# Designing a minibinder against a putative mercuric reductase

The target is a putative mercuric reductase from Eubacteriales, possibly just one domain of it. Its site is a largely helical surface where acidic side chains lie alongside hydrophobic ones, with a few loop residues nearby.

Target sequence: MRKKLLVDGMTCMNCVRHLKEALEEDIQGVNVIEVSLEGKYALVDVDETVSKDMLKEVVEDLGYELKGIE

Starting binder, 75 residues: GPPPHYFNYAKFFAELGMPGLPPVPVHEVEEFRVYRENGEYYARIIARGRTYVVRVPEEKRERAERLERYWRRAQ

Predicted starting complex, target first:
């Protein structure tokens, strides 16, 4: 299932890299397709076992804000 | 130099009973450490000269250690 995570607070390319690494490393069943600094989103493929709560927790633990999931 | 981003330890500490910690840029967090003492786990943060310590129940230990990794990677 493909989801667009709307993320605020990423300010540089290192932030983009950290978000991709955290999503893929700390949540089983997440594959990151693209993270866009200018677009303020992460496009991910998630397995049916991945909850919205876990996506939110990782994004916010890094210090970013999850504005929504589309 | 890269711009600072914020480390959101405040949500985690609030969940463990210490609400109201201010957000600080990650580079102003002088220490974030998960440790064991007398059979219990704790998370300690030093930010802007203030030390905050909260007990970490076992079910939250992995998240505490994840936050420590995120802070360390941002250094």
């Amino acid at each position: 299932m493909r989801k667009k995570l709307l993320v605020d607070g990423m300010t540089c390319m290192n932030c983009v890299r950290h978000l991709k690494e955290a999503l893929e490393e700390d949540i089983q069943g997440v594959n990151v397709i693209e993270v866009s600094l200018e677009g303020k989103y992460a496009l991910v493929d998630v397995d049916e076992t991945v909850s919205k709560d876990m996506l939110k927790e990782v994004v916010e633990d890094l210090g970013y804000e999850l504005k929504g999931i589309e | 130099g890269p711009p600072p981003h914020y480390f959101n330890y405040a949500k985690f500490f609030a969940e463990l009973g210490m609400p109201g910690l201010p957000p600080v840029p990650v580079h102003e967090v002088e220490e974030f450490r998960v440790y064991r003492e007398n059979g219990e786990y704790y998370a300690r943060i030093i930010a802007r000269g203030r030390t905050y310590v909260v007990r970490v129940p076992e079910e939250k230990r992995e998240r505490a250690e994840r936050l420590e990794r995120y802070w360390r990677r941002a250094q």

The binder meets the site mainly through its N-terminal loop and its arginine-rich second helix. Every structure and binding effect here is inferred by computation, not observed in an experiment.

1. Do serine in place of the binder's Pro3, isoleucine in place of Phe7 and glutamate in place of Arg66 cost us any binding? Yes, a large loss is predicted, with no reliable bound arrangement. Binder Arg66 had formed salt bridges with the target's Glu57 and Asp61, which would probably repel a glutamate, though the three swaps cannot be judged separately.

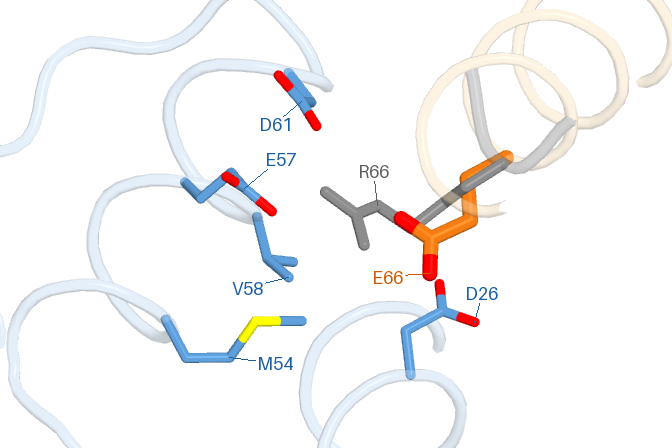
Glutamate (orange) in place of Arg66 (gray), overlaid on the earlier pose, with target residues in blue, including Asp26, Glu57 and Asp61. Dashes in these pictures mark polar contacts in a single prediction; some don't hold up in repeat predictions, and the text doesn't count them.

2. Is histidine in place of the binder's Pro3 worth having? Probably, yes: a gain in binding is predicted. Both side chains rest against target Thr11, so the benefit may lie in how the binder settles. Its His5 and Phe7 now reach target His18, and its Tyr70 trades a hydrogen bond with target Asp26 for one with the backbone of target Val58. This candidate becomes the running best.

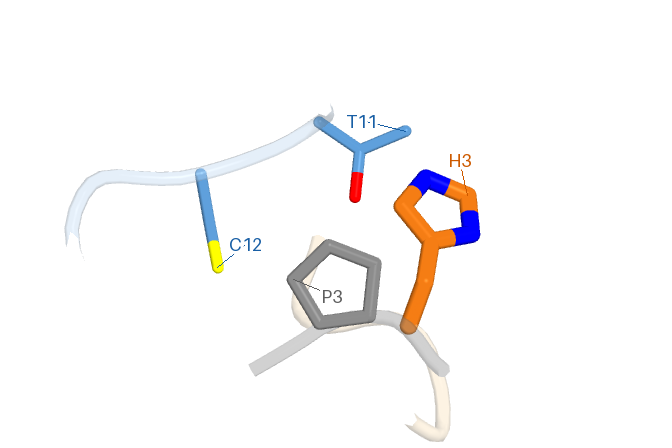
Histidine in place of Pro3, beside target Thr11 and Cys12.

3. Does serine in place of Gly1 make the binder less effective? Yes, binding is predicted to weaken. Glycine had no lasting contact, and serine only grazes target Thr11. The cost may arise elsewhere, as binder Tyr70 loses its hydrogen bond to target Val58 and binder Arg73 leaves target Glu21.

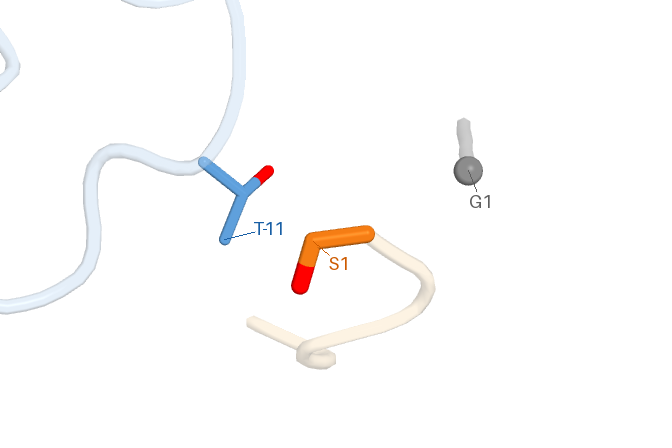
Serine in place of Gly1, near target Thr11.

4. Which binds more tightly, the candidate with threonine in place of Phe7 or the running best? The running best is predicted to. The phenyl ring had covered the target's His18 and Leu62, whereas the smaller threonine just brushes its Glu60 and Gly63. The binder shifts, and its Asn8 loses a backbone hydrogen bond with target Asp61. New contacts with target Gly9 and Glu60 apparently fail to compensate.

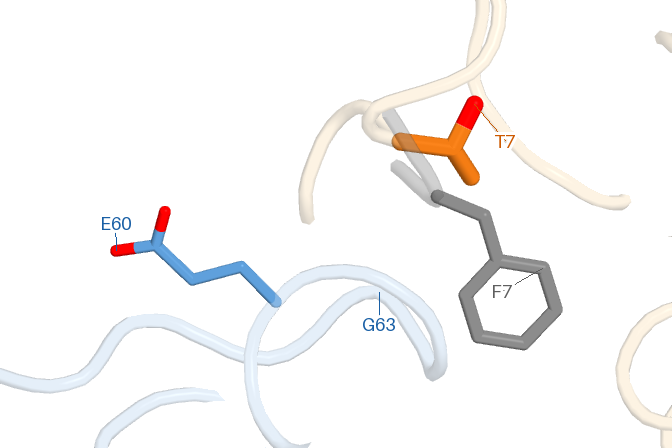
Threonine in place of Phe7, near target Glu60 and Gly63, with the old binder overlaid on the new pose.

5. If the binder had histidine in place of Arg63, lysine in place of Arg66 and isoleucine in place of Tyr70, would binding suffer? Yes, severely in the prediction, which yields no convincing complex. Both arginines had paired with the target's Glu57 and Asp61, while the tyrosine lay against its Ala22, Asp61 and Leu62. Disturbing charge pairing and ring packing together is probably too much.

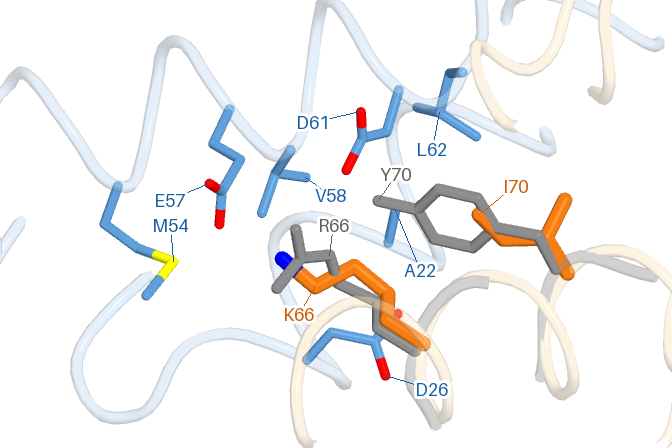
Lysine in place of Arg66 and isoleucine in place of Tyr70, overlaid on the earlier pose near target Ala22, Glu57, Asp61 and Leu62.

6. Does glutamine in place of the binder's His3 cost us anything? Yes, predicted binding falls. Glutamine still meets target Thr11, but the binder's His5, Tyr70 and Arg73 lose their respective contacts with the target's His18, Val58 and Glu21. Again, position 3 seems to influence how the whole binder sits.

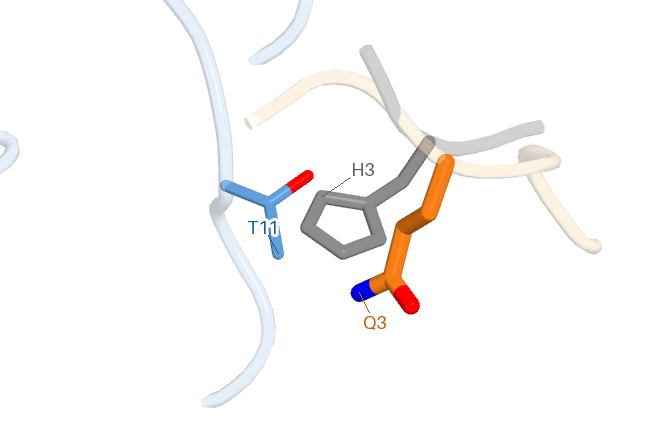
Glutamine in place of His3, beside target Thr11.

7. Is phenylalanine in place of the binder's Tyr70 worthwhile? Probably, as binding is predicted to improve. The ring stays against the target's Ala22, Asp61 and Leu62, while the hydrogen bond to its Val58 disappears with the hydroxyl. Ring packing seems to matter more than that bond here, although the contacts do not explain the gain. Phe70 joins the running best.

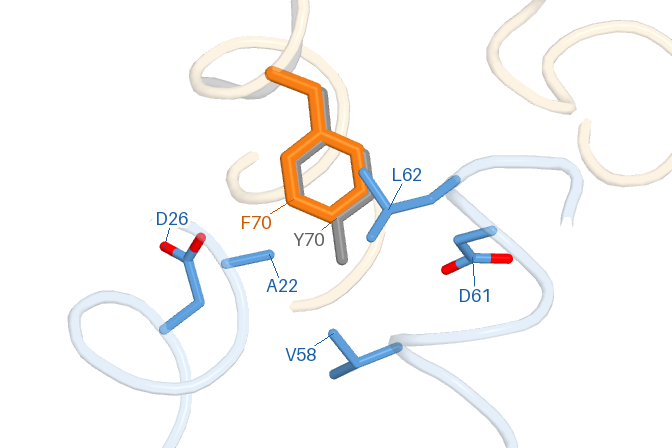
Phenylalanine in place of Tyr70, among target Ala22, Val58, Asp61 and Leu62.

8. Does leucine in place of His5 render the binder less effective? Yes, much less, according to the prediction. Leucine keeps contact with the target's His18 and Tyr64 and adds Cys15, but its hydrocarbon side chain cannot reproduce histidine's hydrogen bond to the backbone of target Leu62. That bond may matter in this particular sequence.

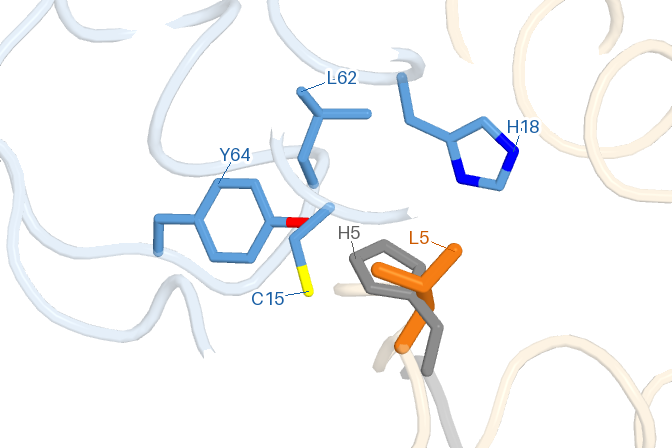
Leucine in place of His5, with target Cys15, His18, Leu62 and Tyr64.

9. Between the running best and a candidate with tryptophan in place of Arg66, which holds the target more tightly? The running best, by a wide predicted margin; the candidate finds no dependable pose. Arginine had lain along the target's Asp26 and Val58 and bridged to its Glu57 and Asp61. A bulky, neutral ring cannot form those salt bridges, which suggests a need for positive charge and flexible reach.

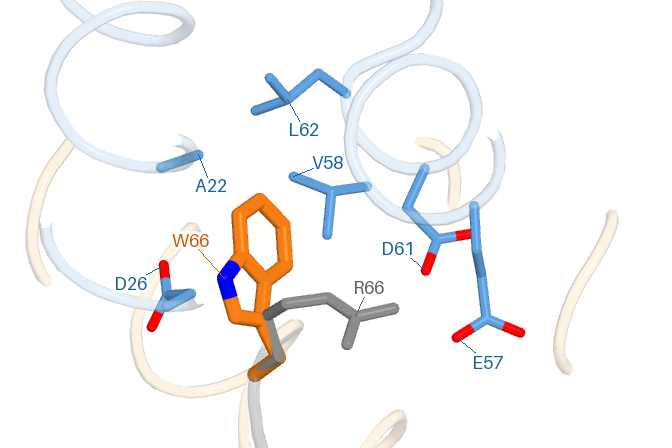
Tryptophan in place of Arg66, overlaid on the earlier pose near target Asp26, Glu57, Val58 and Asp61.

10. With tryptophan in place of the binder's His5, histidine in place of Phe7 and tyrosine in place of Phe70, would binding suffer? Yes, a steep drop is predicted. Binder Trp5 lies against target Gly63 and binder His7 has no stable partner, so both abandon target His18 and Leu62. The binder's Asn8 and Lys11 also lose their bonds to target Asp61 and Glu60. Tyrosine preserves the ring packing and bonds to target Asp26, making the loop swaps the likelier cause.

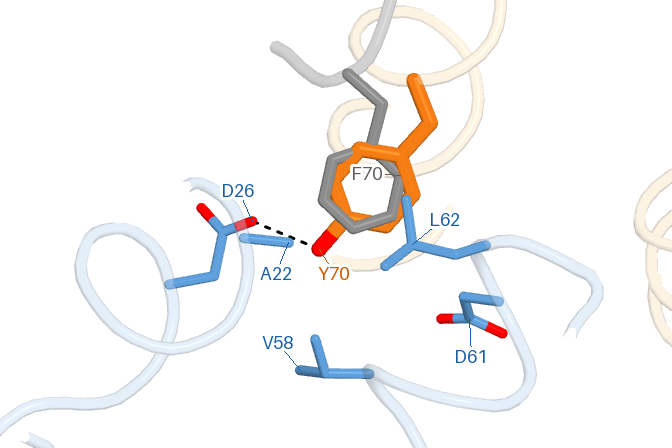
Tyrosine in place of Phe70, with target Ala22, Asp26, Asp61 and Leu62.

11. Is there a price for asparagine in place of the binder's Tyr6? Yes, a heavy loss of binding is predicted, and no trustworthy pose emerges. Tyrosine had only skimmed the target's Leu62 and Gly63, so direct contacts do not explain this. Its ring may help shape the binder's loop.

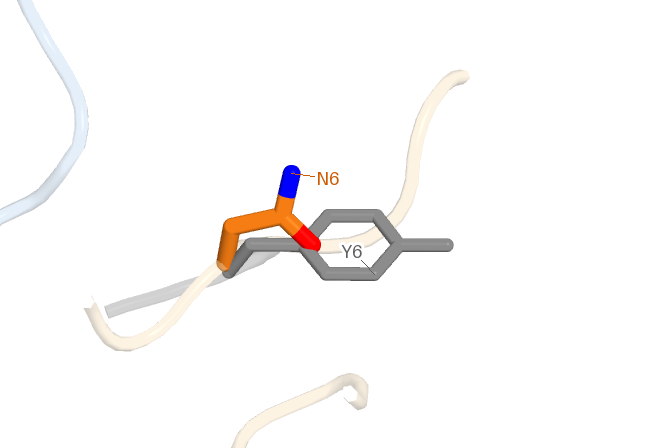
Asparagine in place of Tyr6, with no target residue close enough to draw.

12. Is it worth giving the binder serine in place of Gly1, phenylalanine in place of Tyr6 and arginine in place of Glu59? Probably not; binding is predicted to fall sharply. The binder docks differently, with position 6 leaving target Leu62 and Gly63 for packing and a backbone hydrogen bond at target Gln28. Binder positions 1 and 59 make no lasting contact before or after, and no single swap can be blamed.

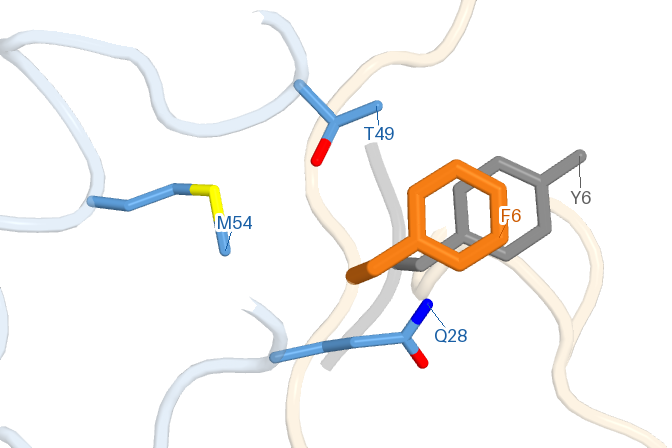
Phenylalanine in place of Tyr6, near target Gln28, Thr49 and Met54, with the old binder overlaid on the new pose.

13. Do leucine in place of His5, arginine in place of Lys11 and arginine in place of Phe70 leave the binder less effective? Yes, modelled binding is far weaker. Binder Arg70 gains salt bridges to target Glu25 and Asp26, but binder positions 11 and 66 lose theirs to target Glu60 and Asp61. Binder Leu5 lacks the hydrogen bond to target Leu62, and binder Phe7 leaves target His18. The new charge pairs apparently cannot offset these losses.

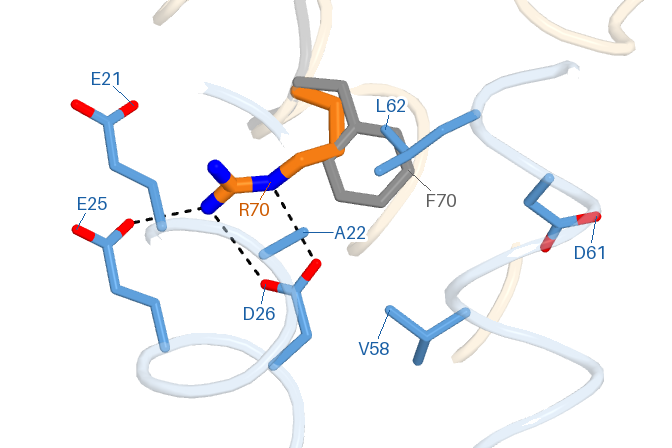
Arginine in place of Phe70, among target Ala22, Glu25, Asp26 and Leu62.

14. Which binds more tightly, the candidate with tyrosine in place of Phe7 or the running best? The prediction strongly favors the running best. Tyrosine stays against target Leu62 but exchanges packing on target His18 for a hydrogen bond, while binder Arg73 loses target Glu21. This spot seems to prefer a wholly nonpolar ring.

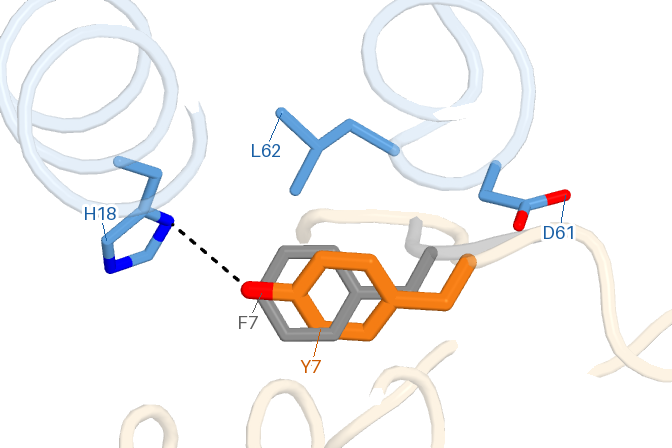
Tyrosine in place of Phe7, with target His18, Asp61 and Leu62.

15. If the binder had leucine in place of His5, alanine in place of Met18 and tyrosine in place of Phe70, would binding suffer? No, it is predicted to improve, and all three swaps enter the running best. Leucine contacts target Cys15 and His18, giving up target Leu62 and Tyr64. Tyrosine regains the bond to target Val58, while binder Lys11 loses its salt bridge to target Glu60. Taken singly, Leu5 and Tyr70 were each the poorer choice, so Ala18 may alter their setting. Yet binder position 18 has no steady target contact either way, and the contacts leave the gain unexplained.

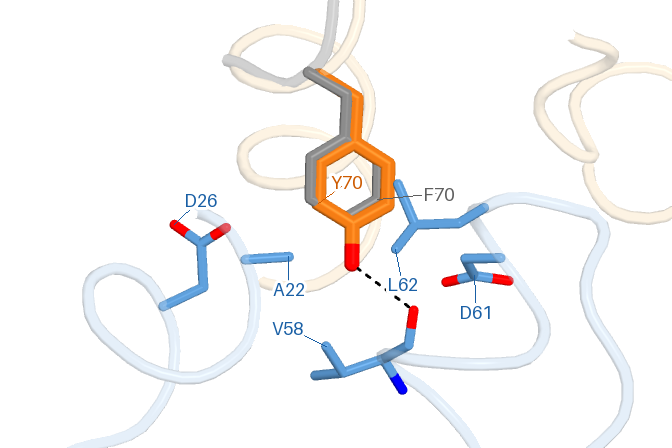
Tyrosine in place of Phe70, with target Ala22, Val58, Asp61 and Leu62.

16. Does arginine in place of the binder's Leu67 cost us any binding? Yes, a great deal in the prediction. Arginine keeps leucine's contact with target Asp61 and adds a salt bridge. However, binder His3 loses target Thr11, and binder Leu5 and Phe7 both lose target His18. A local gain on the helix appears to unseat the loop.

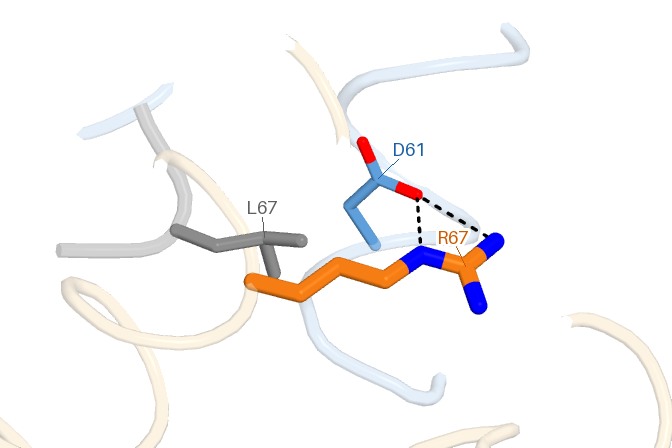
Arginine in place of Leu67, beside target Asp61.

The best design overall is candidate 15, predicted to bind far better than the start. It carries histidine in place of Pro3, leucine in place of His5 and alanine in place of Met18, with position 70 back at its original tyrosine.

Final binder: GPHPLYFNYAKFFAELGAPGLPPVPVHEVEEFRVYRENGEYYARIIARGRTYVVRVPEEKRERAERLERYWRRAQ

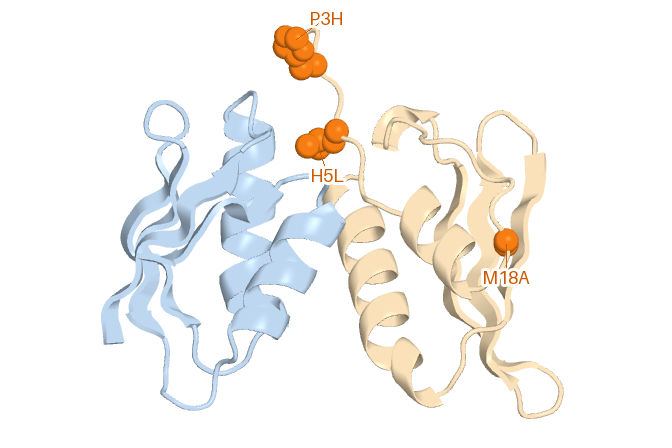
The final complex, with the target pale blue, the binder pale orange and the side chains that differ from the start as orange spheres.

On the binder's second helix, the predictions favor arginines at 63, 66, 69 and 73, facing the target's acidic Glu25, Asp26, Glu57 and Asp61, though only Arg66 is tested alone. They also favor leucine at binder position 67 and phenylalanine or tyrosine at 70, lying over target Ala22 and Leu62.

In the binder's loop, they favor His3 against target Thr11, tyrosine at 6, and Phe7 against target His18 and Leu62, with the backbone of binder Asn8 bonded to target Asp61. Leucine at binder position 5 is favored only alongside Ala18 and Tyr70. The predictions argue against polar side chains at 7, removing the positive charge at 66, and adding salt bridges at the expense of the loop's packing.